Side-chain replacements in a minibinder against MlaB

The target is MlaB, a STAS-domain component of the Mla ABC-type transporter, from Micromonosporaceae.

Target sequence: MNHDTRAVELRDELTIQTAAVEFPRLLAALDKNATVRVGLAGVTEMDTAGLQLLLAVRREARRLGGDAEFHDASDAVRAALAIVHLDDKLRPAGGAG

Starting binder sequence: MSELEEKLREFSDKIDEIFREVFKENEIEDEESVDELYRELRSAIIDVAEDLLDEIEDEEEKVEFIKQVKRRINFARYLLELRLELN

Modelled complex:
């Protein structure tokens, strides 16, 4: 309840081409015992490298005693989740993008 | 246009198809399933990477390509673990 929650908005491509830039950026947003909120509405392209990167960030956040929450999955994010058959495991806040 | 960027895109496309096939064809029921499928994924990723690496001549680009391959291998388990978590 009483906390500072850092928010990061991802935009454009989260793919193998952009991971080298995006990964350190997301890691830098993590704090001990804190939750980072990662907005995904602006993501226009994603591959499974992007998914792996998000999961690696969440794993690191949990190692630090916090968490990473992913919000507002775009159509591109949902298409990437479909590659690994996880698109039906999510109830989108708004599936239309 | 960087040839490294083209090879990374080609690599990623092939790996996405490998993930699609593995996640379609297999039940991920427990950590033992994850371990078995991870070994299959790792082997398949290495095979694709070896073919593409032969097409890269610049040594610095080879190093960067290998780094990206290692990242894909090291993080491949996380997708399997997520599937198990969400069962």
């Amino acid at each position: 309840m009483n906390h500072d929650t850092r928010a990061v908005e991802l935009r454009d491509e989260l793919t193998i081409q952009t991971a080298a830039v995006e990964f350190p950026r997301l890691l830098a947003a993590l704090d001990k015992n804190a939750t980072v909120r990662v907005g995904l509405a602006g993501v226009t392209e994603m591959d499974t490298a992007g998914l792996q990167l998000l999961l690696a960030v969440r794993r690191e956040a949990r190692r630090l005693g916090g968490d990473a929450e992913f919000h507002d999955a775009s159509d591109a994010v949902r298409a990437a989740l479909a590659i690994v058959h996880l698109d039906d495991k999510l109830r989108p806040a708004g599936g239309a993008g | 246009m960087s040839e490294l960027e083209e090879k990374l895109r080609e690599f990623s496309d092939k790996i996405d198809e490998i993930f699609r096939e593995v996640f379609k064809e297999n039940e991920i029921e427990d950590e033992e399933s994850v371990d078995e499928l991870y070994r299959e994924l790792r082997s398949a990723i290495i095979d694709v990477a070896e073919d593409l690496l032969d097409e890269i001549e610049d040594e610095e680009e080879k190093v960067e390509f290998i780094k990206q391959v290692k990242r894909r291998i090291n993080f491949a388990r996380y997708l399997l673990e997520l599937r198990l978590e969400l069962n």

All structures and binding effects described here are computed predictions, and none is an experimental measurement.

1. Arg20Gln with Phe23Lys is expected to give a much weaker binder. In the binder's first helix, Arg20 rests against target Ile83 and Phe23 against target Val84, whereas the variant has no reliably predicted binding position. A charged lysine probably suits this nonpolar patch poorly, though either replacement could be responsible. Only improvements carry forward, so the starting design remains the parent sequence.

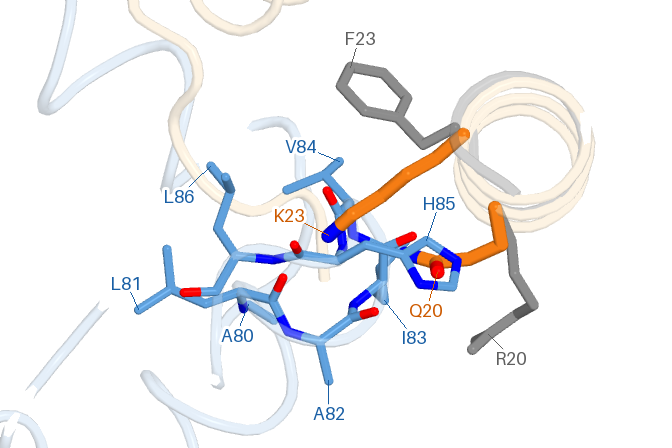
Arg20Gln and Phe23Lys overlaid on the parent pose near target Ile83, Val84 and His85, with old side chains gray, new ones orange and target residues blue. Each close-up shows one of several predicted models, with close polar atoms joined by dashes; a bond that most other predictions lack is treated as absent in the text.

2. With Asp16Val and Leu79Phe, predicted affinity decreases sharply. Binder Asp16 hydrogen-bonds to the backbone and side chain of target Thr48, while Leu79, in the third helix, sits among target Leu51, Gln52, Leu55 and Val84. The variant cannot be placed with confidence. Valine's side chain cannot make those hydrogen bonds, and phenylalanine may crowd the space that leucine fills.

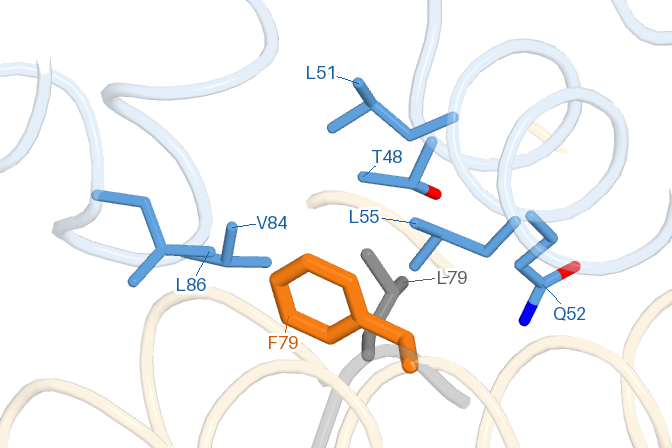
Leu79Phe overlaid on the parent pose among target Leu51, Gln52, Leu55 and Val84.

3. Phe23Met and Leu82Met together are disfavored by the calculation. Binder Met23 keeps target Val84 and adds His85, while Met82 keeps target Leu55 and Leu86 and adds Leu90. Binder Glu81 also gains a salt bridge to target Arg59. These extra contacts do not explain the decline.

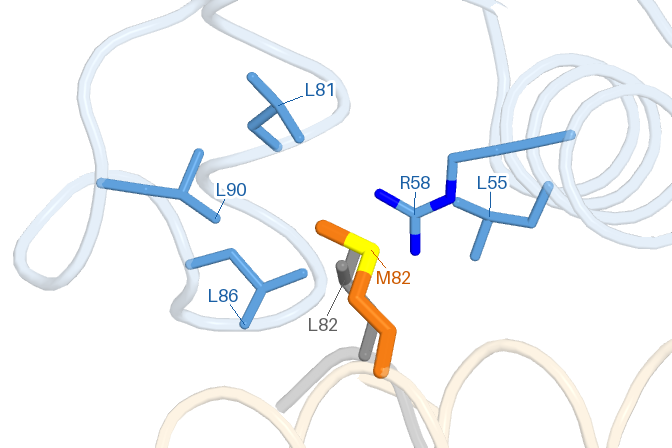
Leu82Met beside target Leu55, Leu86 and Leu90.

4. Asp16Tyr with Arg83Ala is expected to hurt greatly. In the parent sequence, Asp16 bonds to target Thr48, and Arg83 bonds to the backbone of target Val84 while leaning on target Leu86. No convincing complex emerges for the variant. A bulky tyrosine probably cannot reproduce aspartate's short-range bonds, and alanine lacks arginine's reach.

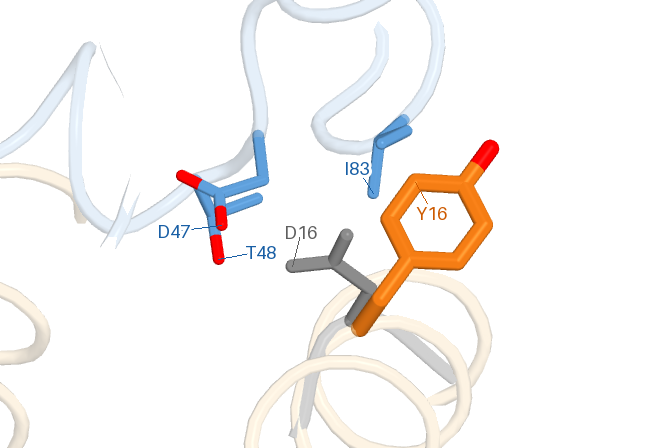
Asp16Tyr overlaid on the parent pose near target Asp47, Thr48 and Ile83.

5. With Phe75Asn and Tyr78Leu, predicted affinity increases. Binder Phe75 touches target Phe23, Gln52 and Ala56, while Asn75 keeps only Gln52 and adds a backbone hydrogen bond with it. Binder Leu78 covers target Leu55, Ala56 and Arg59, as tyrosine does. This stretch of the third helix may prefer smaller side chains, though the two effects cannot be separated. Both replacements enter the parent sequence.

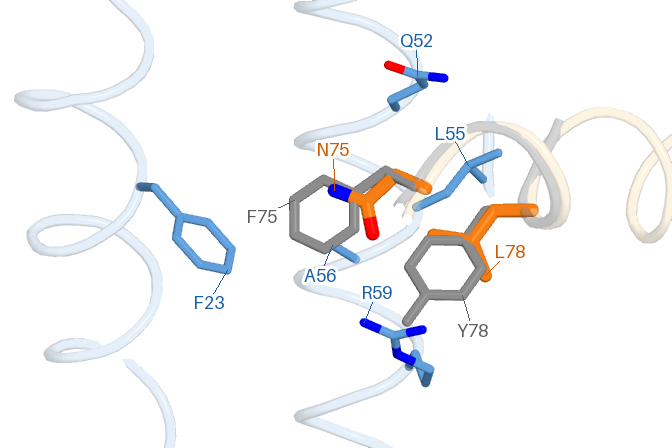
Phe75Asn and Tyr78Leu facing target Phe23, Gln52, Leu55, Ala56 and Arg59.

6. The variant carrying Arg72Ala and Glu85Ile is expected to be a far weaker binder. Binder Arg72 hydrogen-bonds to target Thr48 and Gln52 and touches Ile16 and Ala49, while binder Glu85 forms a salt bridge with target Arg58. Neither nonpolar substitute can supply those polar interactions, which may be why the variant has no dependable docking position.

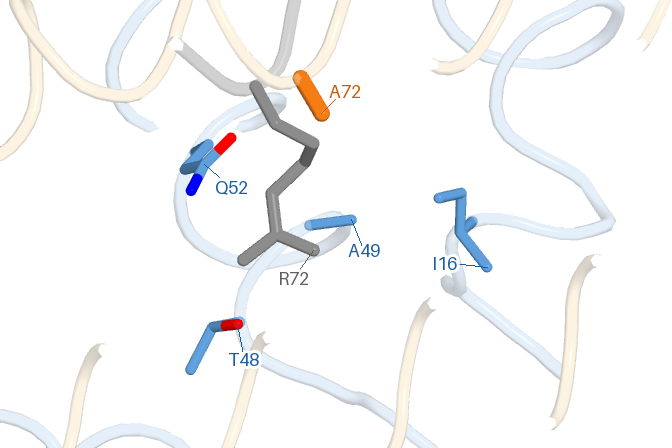
Arg72Ala near target Ile16, Thr48, Ala49 and Gln52.

7. Leu8Tyr and Arg9Lys leave predicted affinity about the same. Binder Tyr8 lies against target Ile16, as leucine does. Lys9 gives up arginine's salt bridge to target Glu45 and only grazes target Ile16 and Gln17. This end of the first helix appears fairly tolerant, but neither replacement is kept.

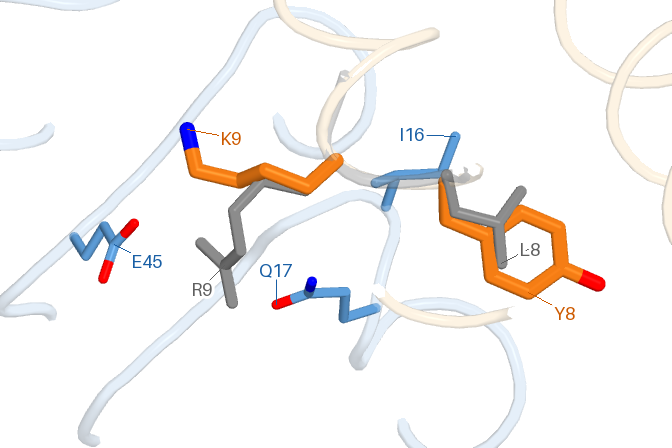
Leu8Tyr and Arg9Lys beside target Ile16, Gln17 and Glu45.

8. Ala76Arg with Leu86Phe is strongly disfavored by the calculation. Binder Ala76 just brushes target Gln52, and binder Leu86 meets target Leu90. Both new side chains are larger, so crowding is possible, but the variant's placement is too uncertain to show it.

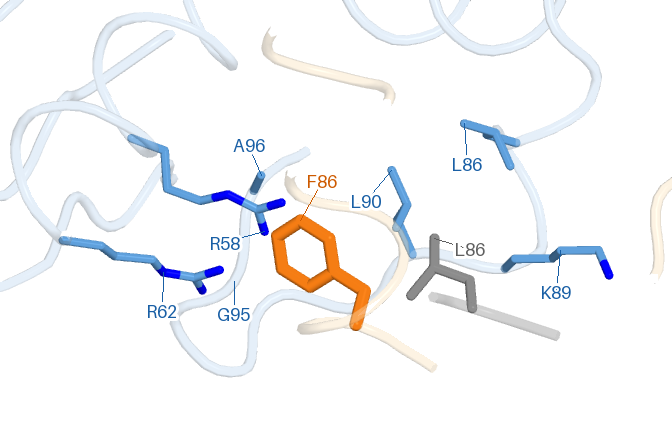
Binder Leu86Phe overlaid on the parent pose near target Leu86, Lys89 and Leu90.

9. Phe11Ala and Leu82Lys together are expected to hurt. Shrinking binder Phe11 removes its contact with target Ile16. Lys82 still lies against target Leu55 and Leu86, but brings a positive charge close to target Arg58. Binder Glu85 also loses its bridge to that arginine, and binder Leu79 loses target Leu55. Lost packing and charge repulsion could both contribute.

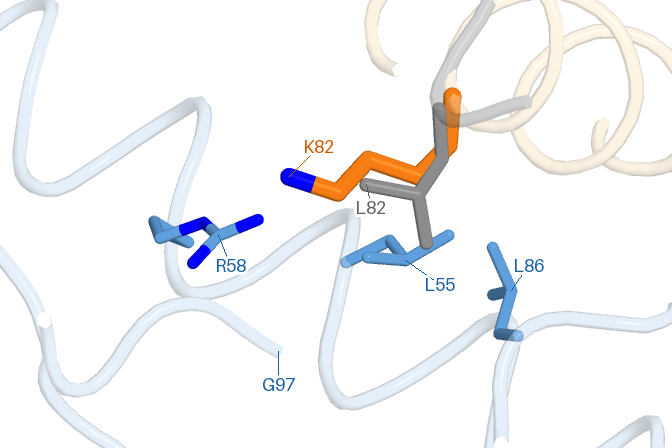
Leu82Lys near target Leu55, Arg58 and Leu86.

10. With Asp16Gly and Phe19Tyr, predicted affinity decreases steeply. Both original binder residues contact target Thr48, and the variant yields no trustworthy bound structure. Glycine removes aspartate's hydrogen-bonding group and tends to loosen helices, while tyrosine adds a hydroxyl that may be hard to accommodate.

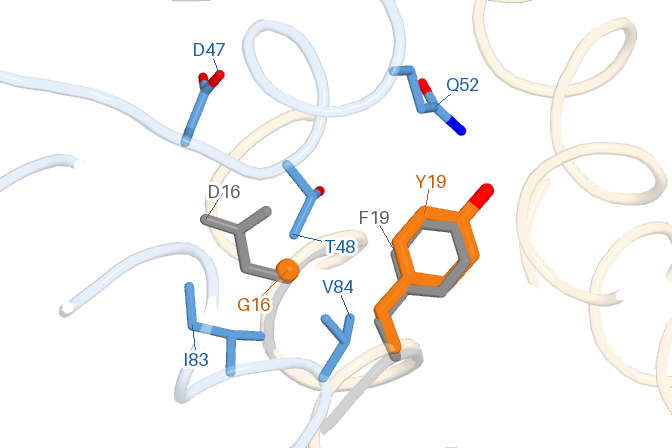
Asp16Gly and Phe19Tyr overlaid on the parent pose around target Thr48, Ile83 and Val84.

11. Arg72His with Leu82Glu is expected to make a stronger binder. His72 keeps arginine's hydrogen bonds to target Thr48 and Gln52, and binder Gln68 picks up the contact it drops with target Ile16. Glu82 preserves leucine's packing against target Leu55 and Leu86 and takes over the salt bridge to target Arg58 from binder Glu85. Glutamate plausibly suits a site with nonpolar surface beside a positive charge, although other contacts also shift and neither replacement is tested alone. Both join the parent sequence.

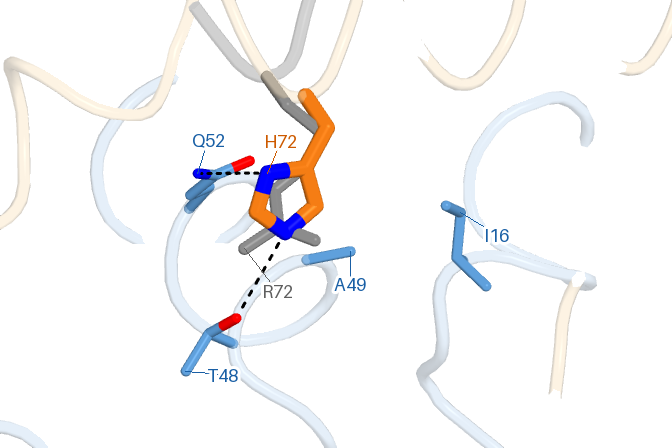
Arg72His beside target Ile16, Thr48, Ala49 and Gln52.

12. Glu82Asp and Leu86Gln are disfavored as a pair. Binder Asp82 retains target Leu55 and the bridge to Arg58, and binder Gln86 retains target Lys89, but both positions lose target Leu86. Keeping the charge is apparently not enough when that leucine is left less covered, even though binder Leu79 regains target Leu55.

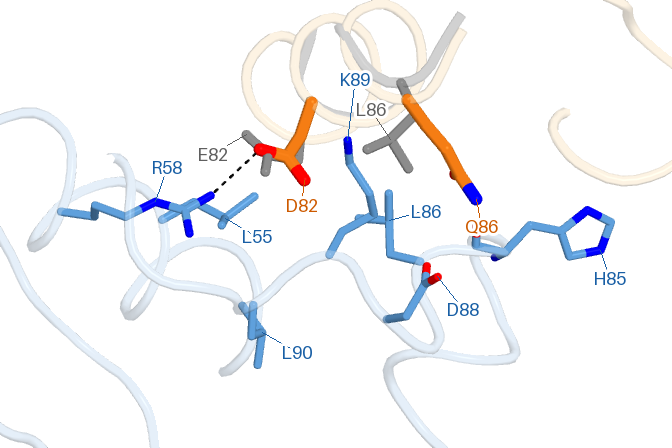
Binder Glu82Asp and Leu86Gln near target Leu55, Arg58, Leu86 and Lys89.

13. With Arg20Asp and Leu86Asn, predicted affinity decreases. Binder Arg20 lies along target Ile83, which Asp20 hardly reaches. Binder Leu86 contacts target Leu86 and Lys89, while Asn86 only skims the leucine. Both short, polar substitutes probably offer too little nonpolar surface.

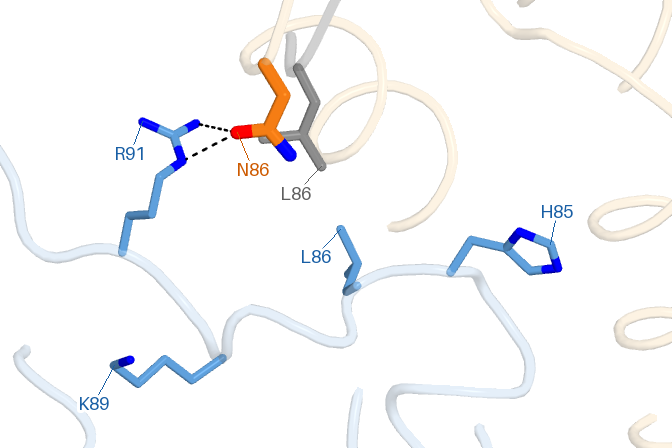
Binder Leu86Asn near target His85, Leu86 and Lys89.

14. Asp16Glu with Leu78Tyr is expected to hurt severely. Binder Glu16 still touches target Ile83 but loses both hydrogen bonds to Thr48. Tyr78 meets the same target residues as leucine, and binder Glu81 gains a bridge to target Arg59. The lost bonds suggest that one extra methylene misplaces the carboxylate, though the return to tyrosine may also cost something.

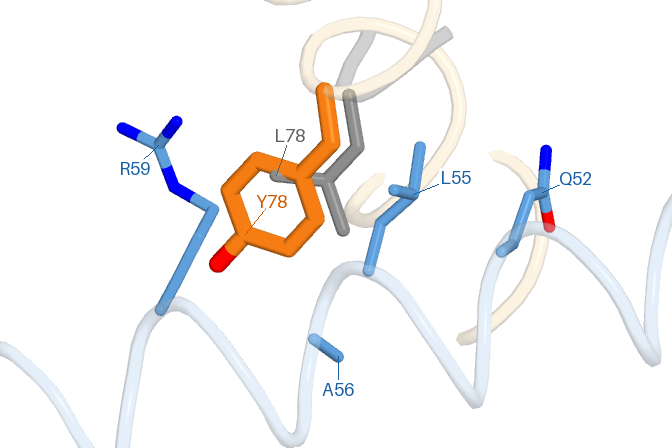
Leu78Tyr against target Leu55, Ala56 and Arg59.

15. The Phe11Asp and Phe19Thr variant is expected to be a much weaker binder. In the parent sequence, Phe11 covers target Ile16 and Phe19 covers target Thr48 and Val84. With both rings gone, the calculation settles on no clear binding mode, plausibly because the first helix loses much of its hydrophobic face.

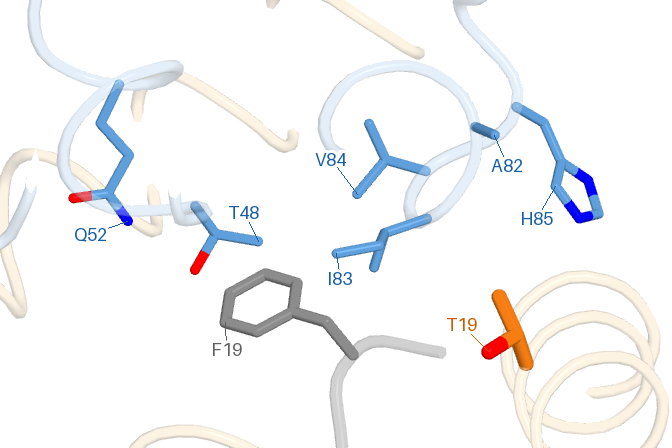
Phe19Thr overlaid on the parent pose near target Thr48, Ile83 and Val84.

16. Glu6Ile with Arg20Asp is disfavored by the calculation. Binder position 6 makes no lasting target contact in either form. Asp20 trades arginine's packing against target Ile83 for a hydrogen bond to target His85. This second decline involving Arg20Asp suggests the packing is worth more, although an indirect effect of Ile6 remains possible.

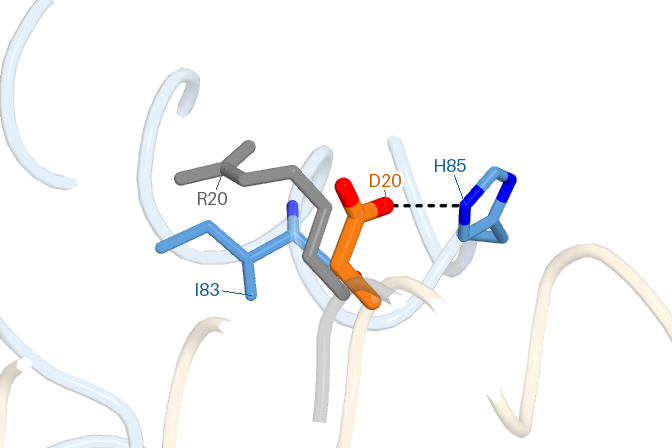
Arg20Asp beside target Ile83 and His85.

17. Phe19Leu alone is expected to help. Binder Leu19 stays against target Thr48 but lets go of Val84. Meanwhile, binder Phe23 gains target His85, and binder His72 loses its hydrogen bond to target Thr48. The contacts give no obvious explanation, though a smaller hydrophobic residue may let the helix settle better. Leu19 enters the parent sequence.

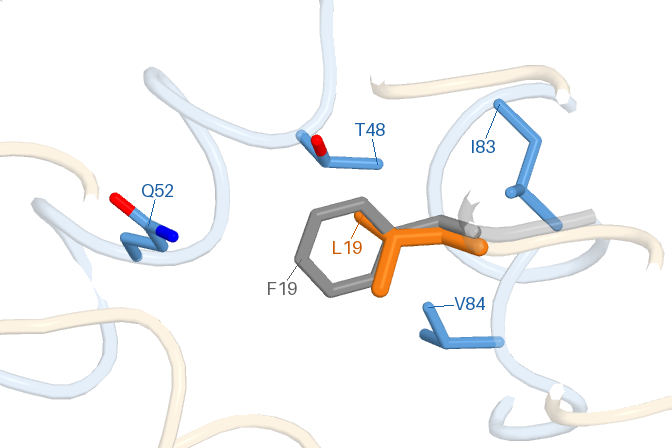
Phe19Leu near target Thr48, Gln52, Ile83 and Val84.

18. With Ala76Leu, predicted affinity is essentially unchanged. Either side chain makes only glancing contact with target Gln52. Binder His72 and Asn75 gain hydrogen bonds to target Thr48 and Gln52 respectively, while binder Phe23 loses target His85. There seems to be room for leucine but no net benefit, and the parent sequence keeps alanine.

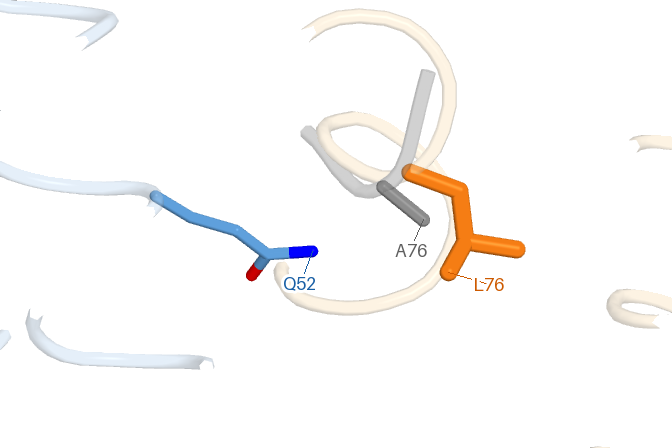
Ala76Leu beside target Gln52.

19. Arg83Val is expected to produce a weaker binder. Binder Arg83 spans target His85 and Leu86, whereas valine reaches only the leucine, and binder Leu79 also loses target Val84. A long side chain seems useful along this target loop, and arginine stays.

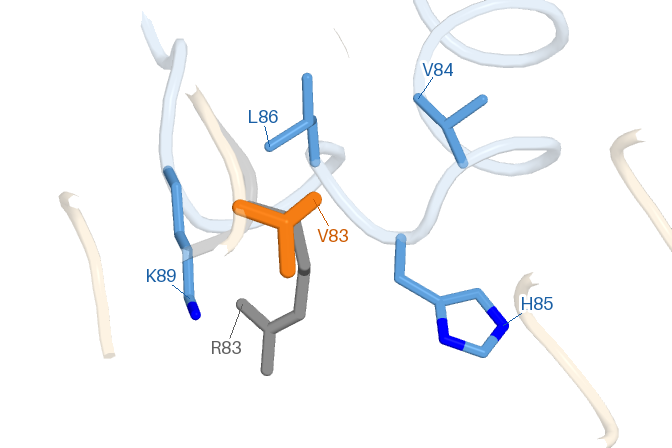
Arg83Val near target Val84, His85 and Leu86.

The best design overall is variant 17, which combines Phe19Leu, Arg72His, Phe75Asn, Tyr78Leu and Leu82Glu. It has a confidently modelled interface and is expected to be a far stronger binder than the starting design.

Final sequence: MSELEEKLREFSDKIDEILREVFKENEIEDEESVDELYRELRSAIIDVAEDLLDEIEDEEEKVEFIKQVKRHINNARLLLEERLELN

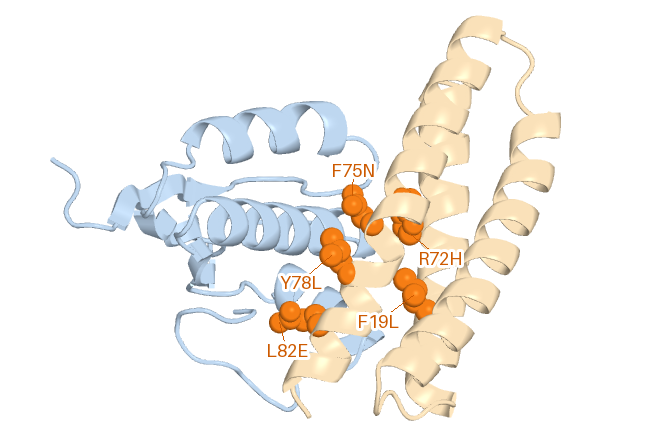
The whole final complex, with the target pale blue, the binder pale orange and side chains that differ from the start as orange spheres.

Against this target, the predictions favor two helices that surround a few well-placed polar contacts with nonpolar packing. On the binder's first helix, they favor Asp16 bonding to target Thr48, with a moderately sized hydrophobic Leu19 alongside. Binder Leu8 and Phe11 cover target Ile16, while the long Arg20 and aromatic Phe23 cover target Ile83 through His85.

On the binder's third helix, the predictions favor polar His72 and Asn75 at target Gln52, and leucines at 78 and 79 against the target helix running from Leu51 to Arg59. Binder Glu82 offers both a negative charge for target Arg58 and the length to reach target Leu86, which also meets the binder's long Arg83 and nonpolar Leu86.

The calculations disfavor every variant that replaces binder Asp16, even with glutamate. They also disfavor those with lysine at 82, valine at 83, aromatic rings at 78 or 79, or small or short polar residues at 11, 19, 20 and 86. Most of these replacements come in pairs, so the clearest single-position preferences are leucine over phenylalanine at 19 and arginine over valine at 83.